User: How does this starting nanobody sit on its target, a putative N-acetylmannosaminyltransferase from Betaproteobacteria?

Target: MKPDMSGHQASRAEDATLHLFGLPLRNTTLALAAGELLRAAARRQRRNVYFVNAHCVNVAASDAGYDGILRAADLLYADGIGMRIAARVAGEALRDNVNGTDLFPLLCAGAAQAGLELAFIGGRPGVAQACARNMIAAHPGLKVVYVQDGYFPAAQAGAVLEALAQSQARLIFVAMGVPRQEQFIRRHDDALGDTVRLGVGALFDFYSGTMPRAPSMLRRLGMEWLFRLLVEPRRLFRRYVLGNPRFLARVMWRRLLSRATLTHAPLSG

Starting nanobody: QLQLVESGGGLVQAGGSMRLSCAASRNPENYSMGWHRQAPGKQRELVAKIFDESTRYADSVKGRFTISRDNTKNTVYLQMNSLKVEDTAVYYCAAFPFFSVARYWGQGTQVTVSS

In silico complex, binder last:
């Protein structure tokens, strides 16, 4: 019997895996990724979700703990032009740039429509709250039931996690930067419960009105990193000016050894 | 396009029960599905909606109505128990895409609750 096209197409999209740097990356689109995450939240499934870009790869190459956290994730999406280049060098094509910043409004729209509650943790004081206000205004019916900046004392972590659990949030956005956000999610996995957790970097800054986004033309060309560097040159110099050539050298060196080295050899070790 | 076909309406006495069905022409994975109703002289109001395993209800029907789905038949049900005269309305099945402003409606089915 031939499968139902609509149901089996969704299942096949969930099975699409592209390996790079020993990491199993989901090769999918923004719309399909949003649907998958919203279904996981509705089903109360525990999911650790990370967006892997060139910076993440560079950090994982020198941090075995972080590399282990990425390899243990439930869902990894390929983020940015560097990962697209690495896939092409490996003879593969990424369907889309599934970055957290572009995924976020789709998740907000779907959560509002489905009645799924969000929580925001991270950013400077006030930033996550401003992001929540803006997204609630843009998506009627959206419920952001807990907001916490990333500057709480370590002694308060227990109280923050208890308040978060009482909020009944289904999707939890953690914006503390790489690797702190993934370490936070991993460290507190049990206290976070059966929720979908996403490590999202500076996401709240873009939607709070405090951080400009690159024009859509530059984003389509994969040049948002250059725009961000021009806006914040002192903070981002090491990441982009030193990190991007290092990432590309790693890709080419691994490919020269073999295709399997680029796709399946772990970053640490 | 997604098409919705309702069935199951009719006349019932107060305190009785009735089940409405809504068959969708395809699997609505990136949709929430639901029921709205419009009583004579009133605006259409949400009754219940469902996405996957997540459900929501209007306060006026909570505890009495249950929305459910059968993924094998692409069908959404509204089980209505302890019916009141105030529940008399035309009931519409609706589908709400997450990533579009489009909304899909069925033809409506009359539910009449007599005392």
């Amino acid at each position: 019997m031939k499968p139902d096209m609509s149901g089996h197409q969704a299942s096949r999209a969930e099975d699409a895996t592209l390996h790079l740097f020993g990491l199993p990356l989901r090769n999918t689109t923004l719309a399909l990724a949003a649907g998958e995450l919203l279904r996981a939240a509705a089903r109360r499934q525990r999911r650790n979700v990370y967006f892997v870009n060139a910076h993440c790869v560079n950090v994982a190459a020198s941090d075995a703990g972080y590399d282990g956290i990425l390899r243990a994730a439930d869902l990894l999406y390929a983020d940015g032009i560097g990962m697209r280049i690495a896939a092409r060098v490996a003879g593969e094509a990424l369907r889309d740039n599934v970055n957290g910043t572009d995924l976020f409004p789709l998740l907000c729209a779907g959560a509002a429509q489905a009645g799924l509650e969000l929580a925001f943790i991270g950013g400077r004081p006030g930033v996550a709250q401003a992001c929540a206000r803006n997204m609630i205004a843009a998506h009627p019916g959206l419920k952001v039931v807990y907001v916490q900046d990333g500057y709480f004392p370590a002694a308060q972590a227990g109280a923050v996690l208890e308040a978060l659990a009482q909020s009944q949030a289904r999707l939890i956005f953690v914006a503390m930067g790489v690797p702190r956000q993934e370490q936070f999610i991993r460290r507190h996995d049990d206290a976070l419960g059966d929720t979908v957790r996403l490590g999202v970097g500076a996401l709240f800054d873009f939607y709070s009105g405090t951080m400009p986004r690159a024009p859509s033309m530059l984003r389509r060309l994969g040049m948002e990193w250059l725009f961000r560097l021009l806006v914040e040159p002192r903070r981002l110099f090491r990441r982009y000016v030193l990190g991007n050539p290092r990432f590309l050298a790693r890709v080419m060196w691994r490919r020269l050894l073999s295709r399997a080295t680029l796709t399946h050899a772990p970053l640490s070790g | 396009q997604l098409q919705l076909v309702e069935s199951g309406g009719g006349l019932v006495q107060a305190g009785g029960s009735m089940r409405l069905s809504c068959a969708a022409s395809r699997n609505p994975e990136n949709y929430s599905m639901g029921w709205h109703r419009q009583a004579p002289g009133k605006q259409r109001e949400l009754v219940a909606k469902i996405f996957d395993e997540s459900t929501r209800y209007a306060d006026s029907v909570k505890g009495r109505f249950t929305i459910s789905r059968d993924n094998t038949k692409n069908t959404v049900y509204l089980q209505m128990n302890s019916l009141k005269v105030e529940d008399t309305a035309v009931y519409y099945c609706a589908a709400f895409p997450f990533f579009s402003v489009a909304r899909y409606w069925g033809q409506g089915t009359q539910v009449t609750v007599s005392s």

Model: Its three binding loops, the CDRs, meet a mostly helical surface. The binder's Phe51, Phe98 and Phe99 surround target Leu38, Ser32 and Lys49 hydrogen-bond to target Gln113, and Asp52 forms a salt bridge with target Arg43. Numbering is sequential along each chain, not by antibody convention. All structures and binding changes here are computed, not measured.

User: In CDR1, Asn30 only grazes target Ala31, Gly35 and Arg39. Would Asn30→Lys be a step backward?

Model: Yes, predicted binding worsens, and the starting design remains the current lead. The mutant has no reliable pose, but lysine's positive charge may be unwelcome beside Arg39.

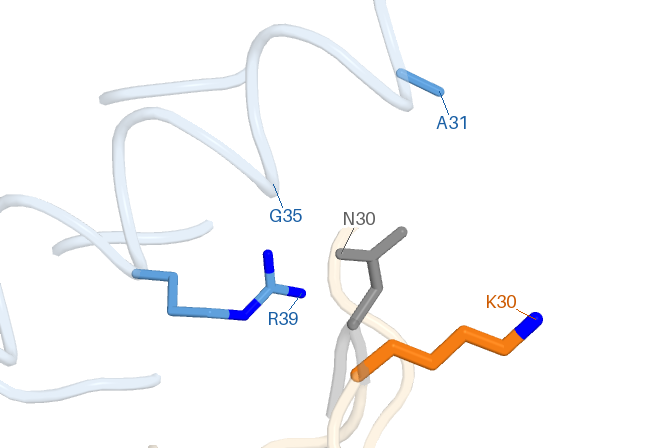
Asn30→Lys near target Ala31, Gly35 and Arg39, with the old side chain gray, the new one orange and target residues blue. Throughout, dashed lines are the polar contacts of just the one model drawn; the text follows the consensus of the predictions, so the two can differ.

User: Phe51 in CDR2 rests against target Leu38, Arg39, Ala42 and Ala114, and Phe96 in CDR3 against target Gln113. How does affinity respond to Phe51→Tyr with Phe96→Ile?

Model: Predicted affinity falls, so neither is kept. No dependable pose emerges. Burying tyrosine's hydroxyl in a largely nonpolar patch could be costly, though either mutation might be responsible.

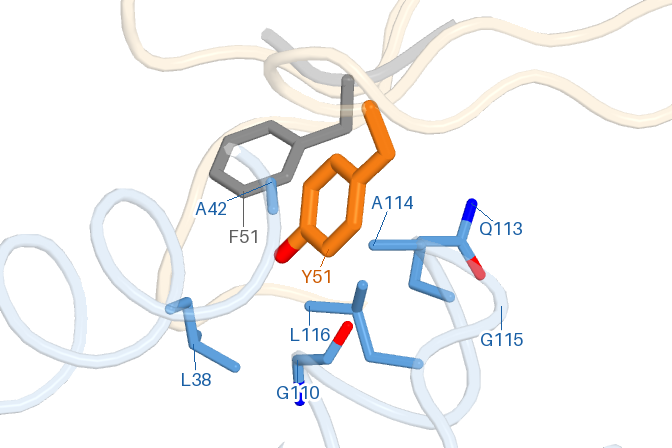
Phe51→Tyr, overlaid on the earlier pose, near target Leu38, Ala42 and Ala114.

User: Phe98 in CDR3 contacts target Leu38, Gly110, Gln113 and Ala114. Does Phe98→Val compromise binding?

Model: No, it's a predicted improvement and becomes the current lead. Valine keeps only the Gln113 contact, while neighboring Phe99 gains target Gly35. A smaller side chain may let the loop settle more comfortably.

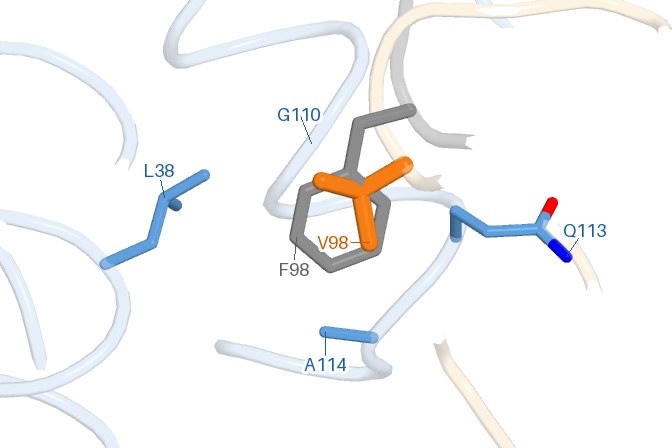
Phe98→Val beside target Leu38, Gly110, Gln113 and Ala114.

User: In CDR2, Ser54 touches target Ala42. Arg56 hydrogen-bonds to the target's Gly115 backbone and pairs with its Glu117, though close to its Arg170. Would Ser54→Asp with Arg56→Tyr be a setback?

Model: Yes, modelled binding worsens sharply, and both are dropped. The pose is uncertain, but losing the salt bridge or placing a charge against Ala42 could each hurt.

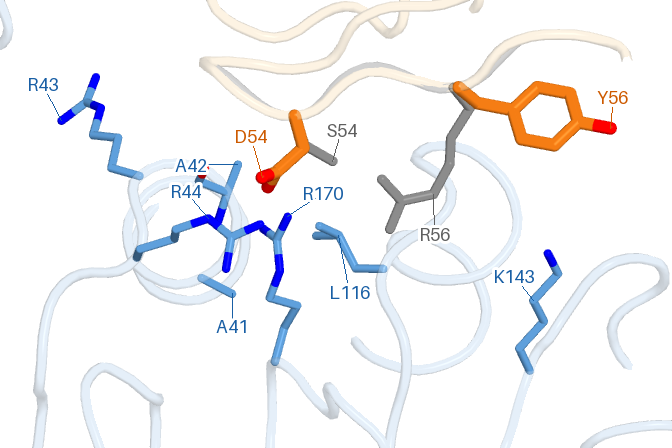
Ser54→Asp and Arg56→Tyr, overlaid on the earlier pose, near target Ala42, Leu116 and Arg170.

User: Asp52 in CDR2 makes the salt bridge to target Arg43. Describe the effect of Asp52→Glu.

Model: Predicted affinity falls steeply, so aspartate stays. Glutamate keeps the charge and adds just one methylene, and without a trustworthy pose the contacts don't explain the drop.

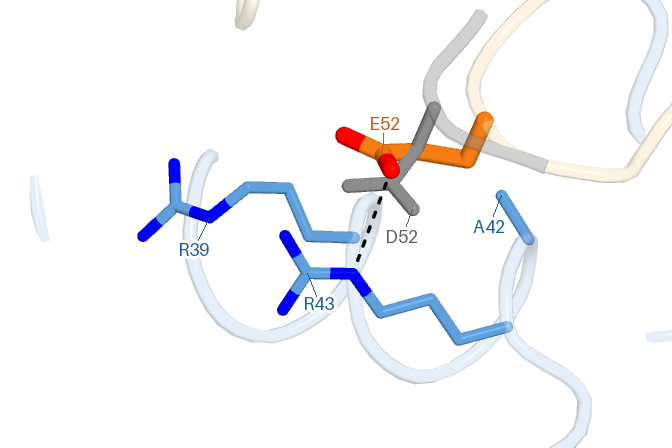
Asp52→Glu beside target Arg39, Ala42 and Arg43.

User: Its neighbor Glu53 leans on target Arg43. Does Glu53→Trp compromise binding relative to the current lead?

Model: Yes, severely in the prediction, and it is discarded. The mutant cannot be placed with confidence. Swapping an acid for a bulky ring may crowd Arg43 and sacrifice electrostatic attraction.

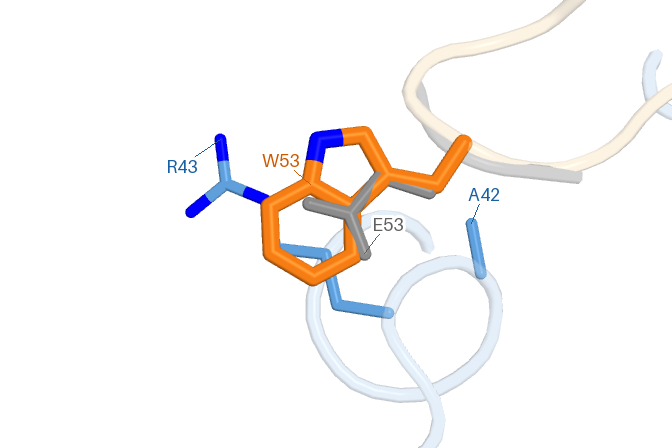
Glu53→Trp beside target Ala42 and Arg43.

User: Ser32 in CDR1 touches target Gln113 and hydrogen-bonds to its backbone. Would Ser32→Val be a step backward?

Model: No, it's a large predicted step forward, and the new lead. Valine gives up the hydrogen bond but fits against target Gln113 and Ala114. The binder's Pro97 backbone now bonds to Gln113, while Phe96 loses contact with it. A small nonpolar group probably suits this spot better than a hydroxyl.

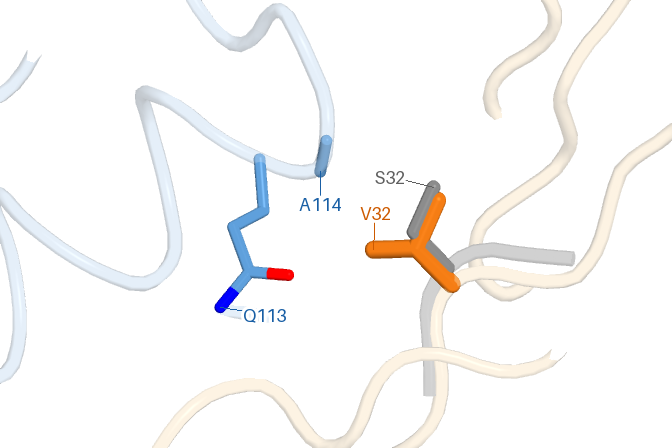
Ser32→Val beside target Gln113 and Ala114.

User: Ser54 touches target Ala42, and Phe99 in CDR3 covers target Ala34, Gly35, Leu38 and Leu106. What happens with Ser54→Val plus Phe99→Leu?

Model: Predicted affinity rises, and both carry forward. Val54 reaches target Ala42, Leu116 and Arg170, while Leu99 meets target Ala31, Ala34, Leu38 and Leu106. Better hydrophobic packing is plausible, though their contributions can't be separated.

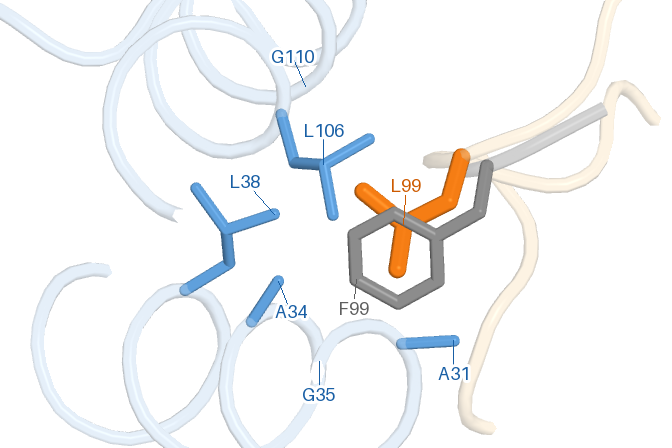
Phe99→Leu among target Ala31, Ala34, Leu38 and Leu106.

User: Asp52 now touches target Ala42 as well as Arg43. In CDR3, Pro97 has its backbone bond to target Gln113, and Val101 makes no lasting contact. Does combining Asp52→Glu, Pro97→Ser and Val101→Leu weaken binding?

Model: No, computed binding improves, making this the current lead. Glu52 keeps the salt bridge and adds target Arg39, Ser97 has no stable contact, and Leu101 reaches target Ala109. The binder's Lys49 gains a hydrogen bond to the target's Ala112 backbone, though Val98 and Leu99 shed some contacts. No single mutation can take the credit, but glutamate, damaging earlier, is tolerated in this changed setting.

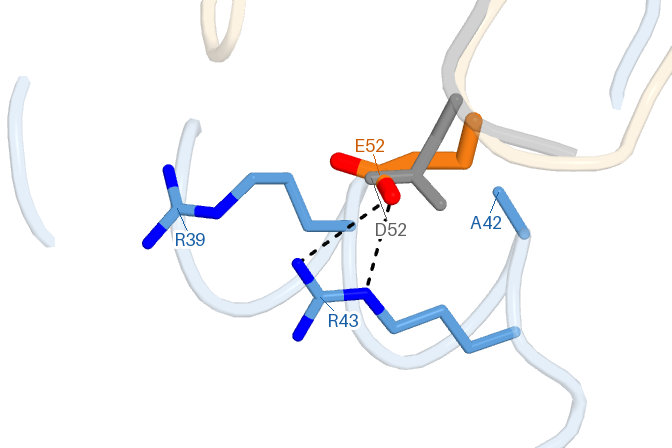
Asp52→Glu with target Arg39, Ala42 and Arg43.

User: Leu99 now lies against target Ala31 and Leu32. Would Leu99→Val set the binder back?

Model: No, the prediction is more like standing still, so leucine stays. Valine touches only Ala31, while Val98 picks up target Gly110, perhaps compensating.

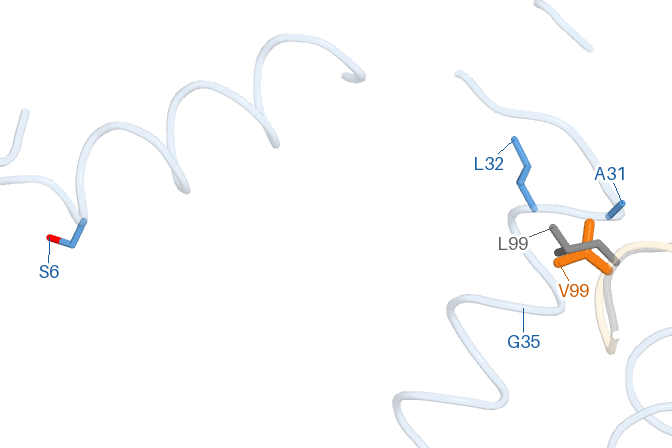
Leu99→Val near target Ala31, Leu32 and Gly35.

User: Glu29 in CDR1 forms a salt bridge with target Arg39. Describe the change from Glu29→Phe.

Model: Predicted affinity holds steady, and the lead is unchanged. The ring lies against Arg39, so packing may substitute for the charge pair, or that pair may contribute little.

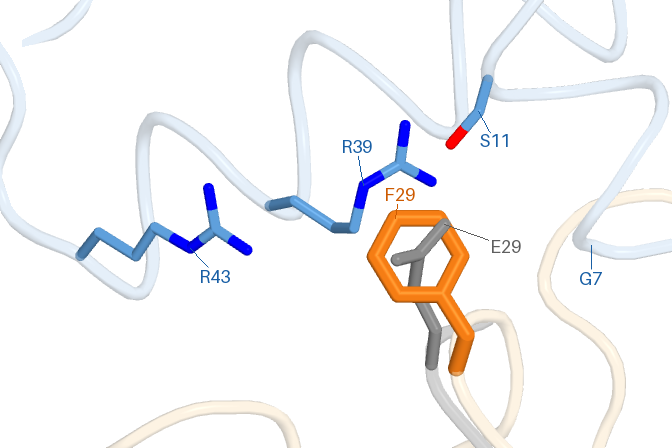
Glu29→Phe near target Arg39 and Arg43.

User: Glu53 now just brushes target Ala42 and Arg43. Does Glu53→Asp compromise binding?

Model: No, it's predicted to match the current lead, which stays. Aspartate brushes the same residues, although Lys49 loses its bond to target Ala112. Either acid seems adequate at this edge.

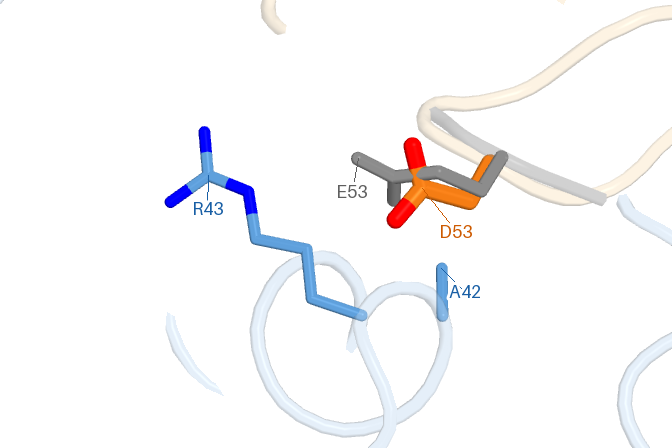
Glu53→Asp beside target Ala42 and Arg43.

User: Asn30 now hydrogen-bonds to target Arg39. Would Asn30→Leu be a step backward?

Model: No, modelled binding is about level, and asparagine is retained. Leucine rests on target Gly35 and Arg39, while Leu99 loses target Ala31. This tolerance suggests that lysine's problem was charge more than size.

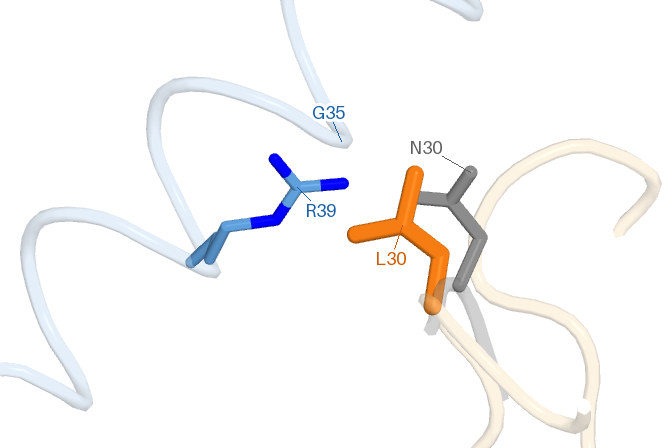
Asn30→Leu beside target Gly35 and Arg39.

User: Glu52 touches target Arg39 and Ala42 and pairs with Arg43. What does the reversal, Glu52→Asp, do?

Model: Predicted affinity hardly moves, so glutamate remains. Aspartate keeps Ala42 and the Arg43 bridge but loses Arg39. The binder's Glu29 also loses its salt bridge, and Lys49 its bond to target Ala112. The triple mutant's gain therefore probably owed more to its CDR3 mutations.

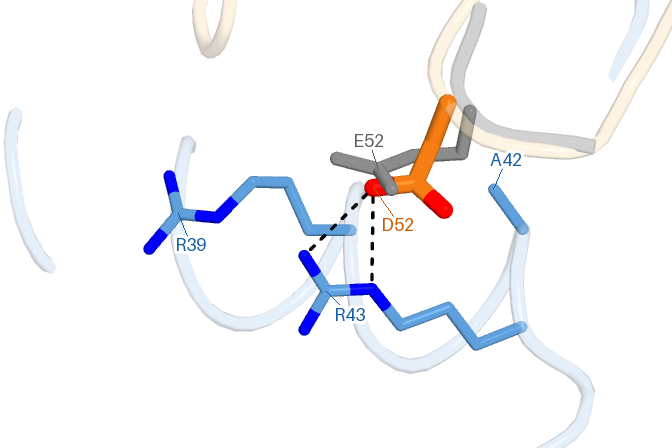
Glu52→Asp beside target Arg39, Ala42 and Arg43.

User: Val32 sits against target Gln113 and Ala114, and Leu101 against target Ala109. Does Val32→Lys with Leu101→Thr compromise binding?

Model: Yes, predicted binding suffers greatly, and neither is adopted. There is no credible pose to inspect. Lysine may force a long, charged chain into a snug site, and threonine may weaken nonpolar packing.

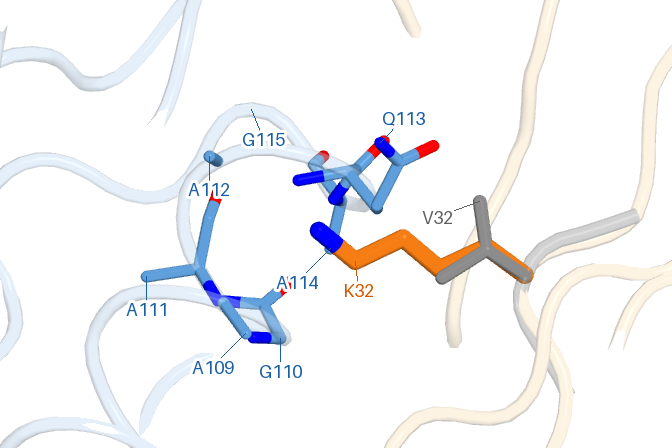
Val32→Lys, overlaid on the earlier pose, near target Gln113 and Ala114.

User: Which design comes out best overall?

Model: The lead carrying Ser32→Val, Asp52→Glu, Ser54→Val, Pro97→Ser, Phe98→Val, Phe99→Leu and Val101→Leu. It is predicted to bind far better than the start, with a confidently modelled interface.

Final nanobody: QLQLVESGGGLVQAGGSMRLSCAASRNPENYVMGWHRQAPGKQRELVAKIFEEVTRYADSVKGRFTISRDNTKNTVYLQMNSLKVEDTAVYYCAAFSVLSLARYWGQGTQVTVSS

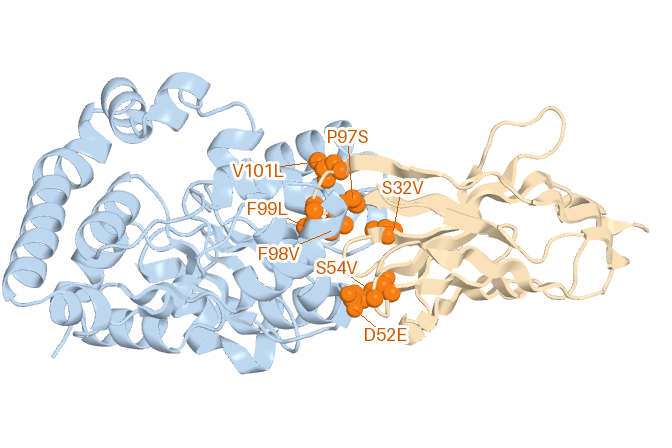
The whole final complex, with the target pale blue, the binder pale orange and side chains that differ from the start as orange spheres.

User: What does this target want from a binder?

Model: The predictions favor modest aliphatic side chains against its helices. The clearest cases are valine at binder position 32, against target Gln113 and Ala114, and valine instead of phenylalanine at 98. Val54, Leu99 and Leu101 fit that theme, though each arrived with other mutations.

Binder Phe51 covers the patch around target Leu38 and Ala42, while Lys49 and Arg103 hydrogen-bond to target Gln113. An acid at 52 pairs with target Arg43, its acceptable length depending on context, and Arg56 pairs with target Glu117. Positions 29, 30, 53 and 99 allow some variation.

The predictions disfavor lysine at 30 and tryptophan at 53, both near target arginines. Paired mutations also suggest caution about charges at 32 or 54, a polar residue at 101, and replacing Phe51, Arg56 or Phe96.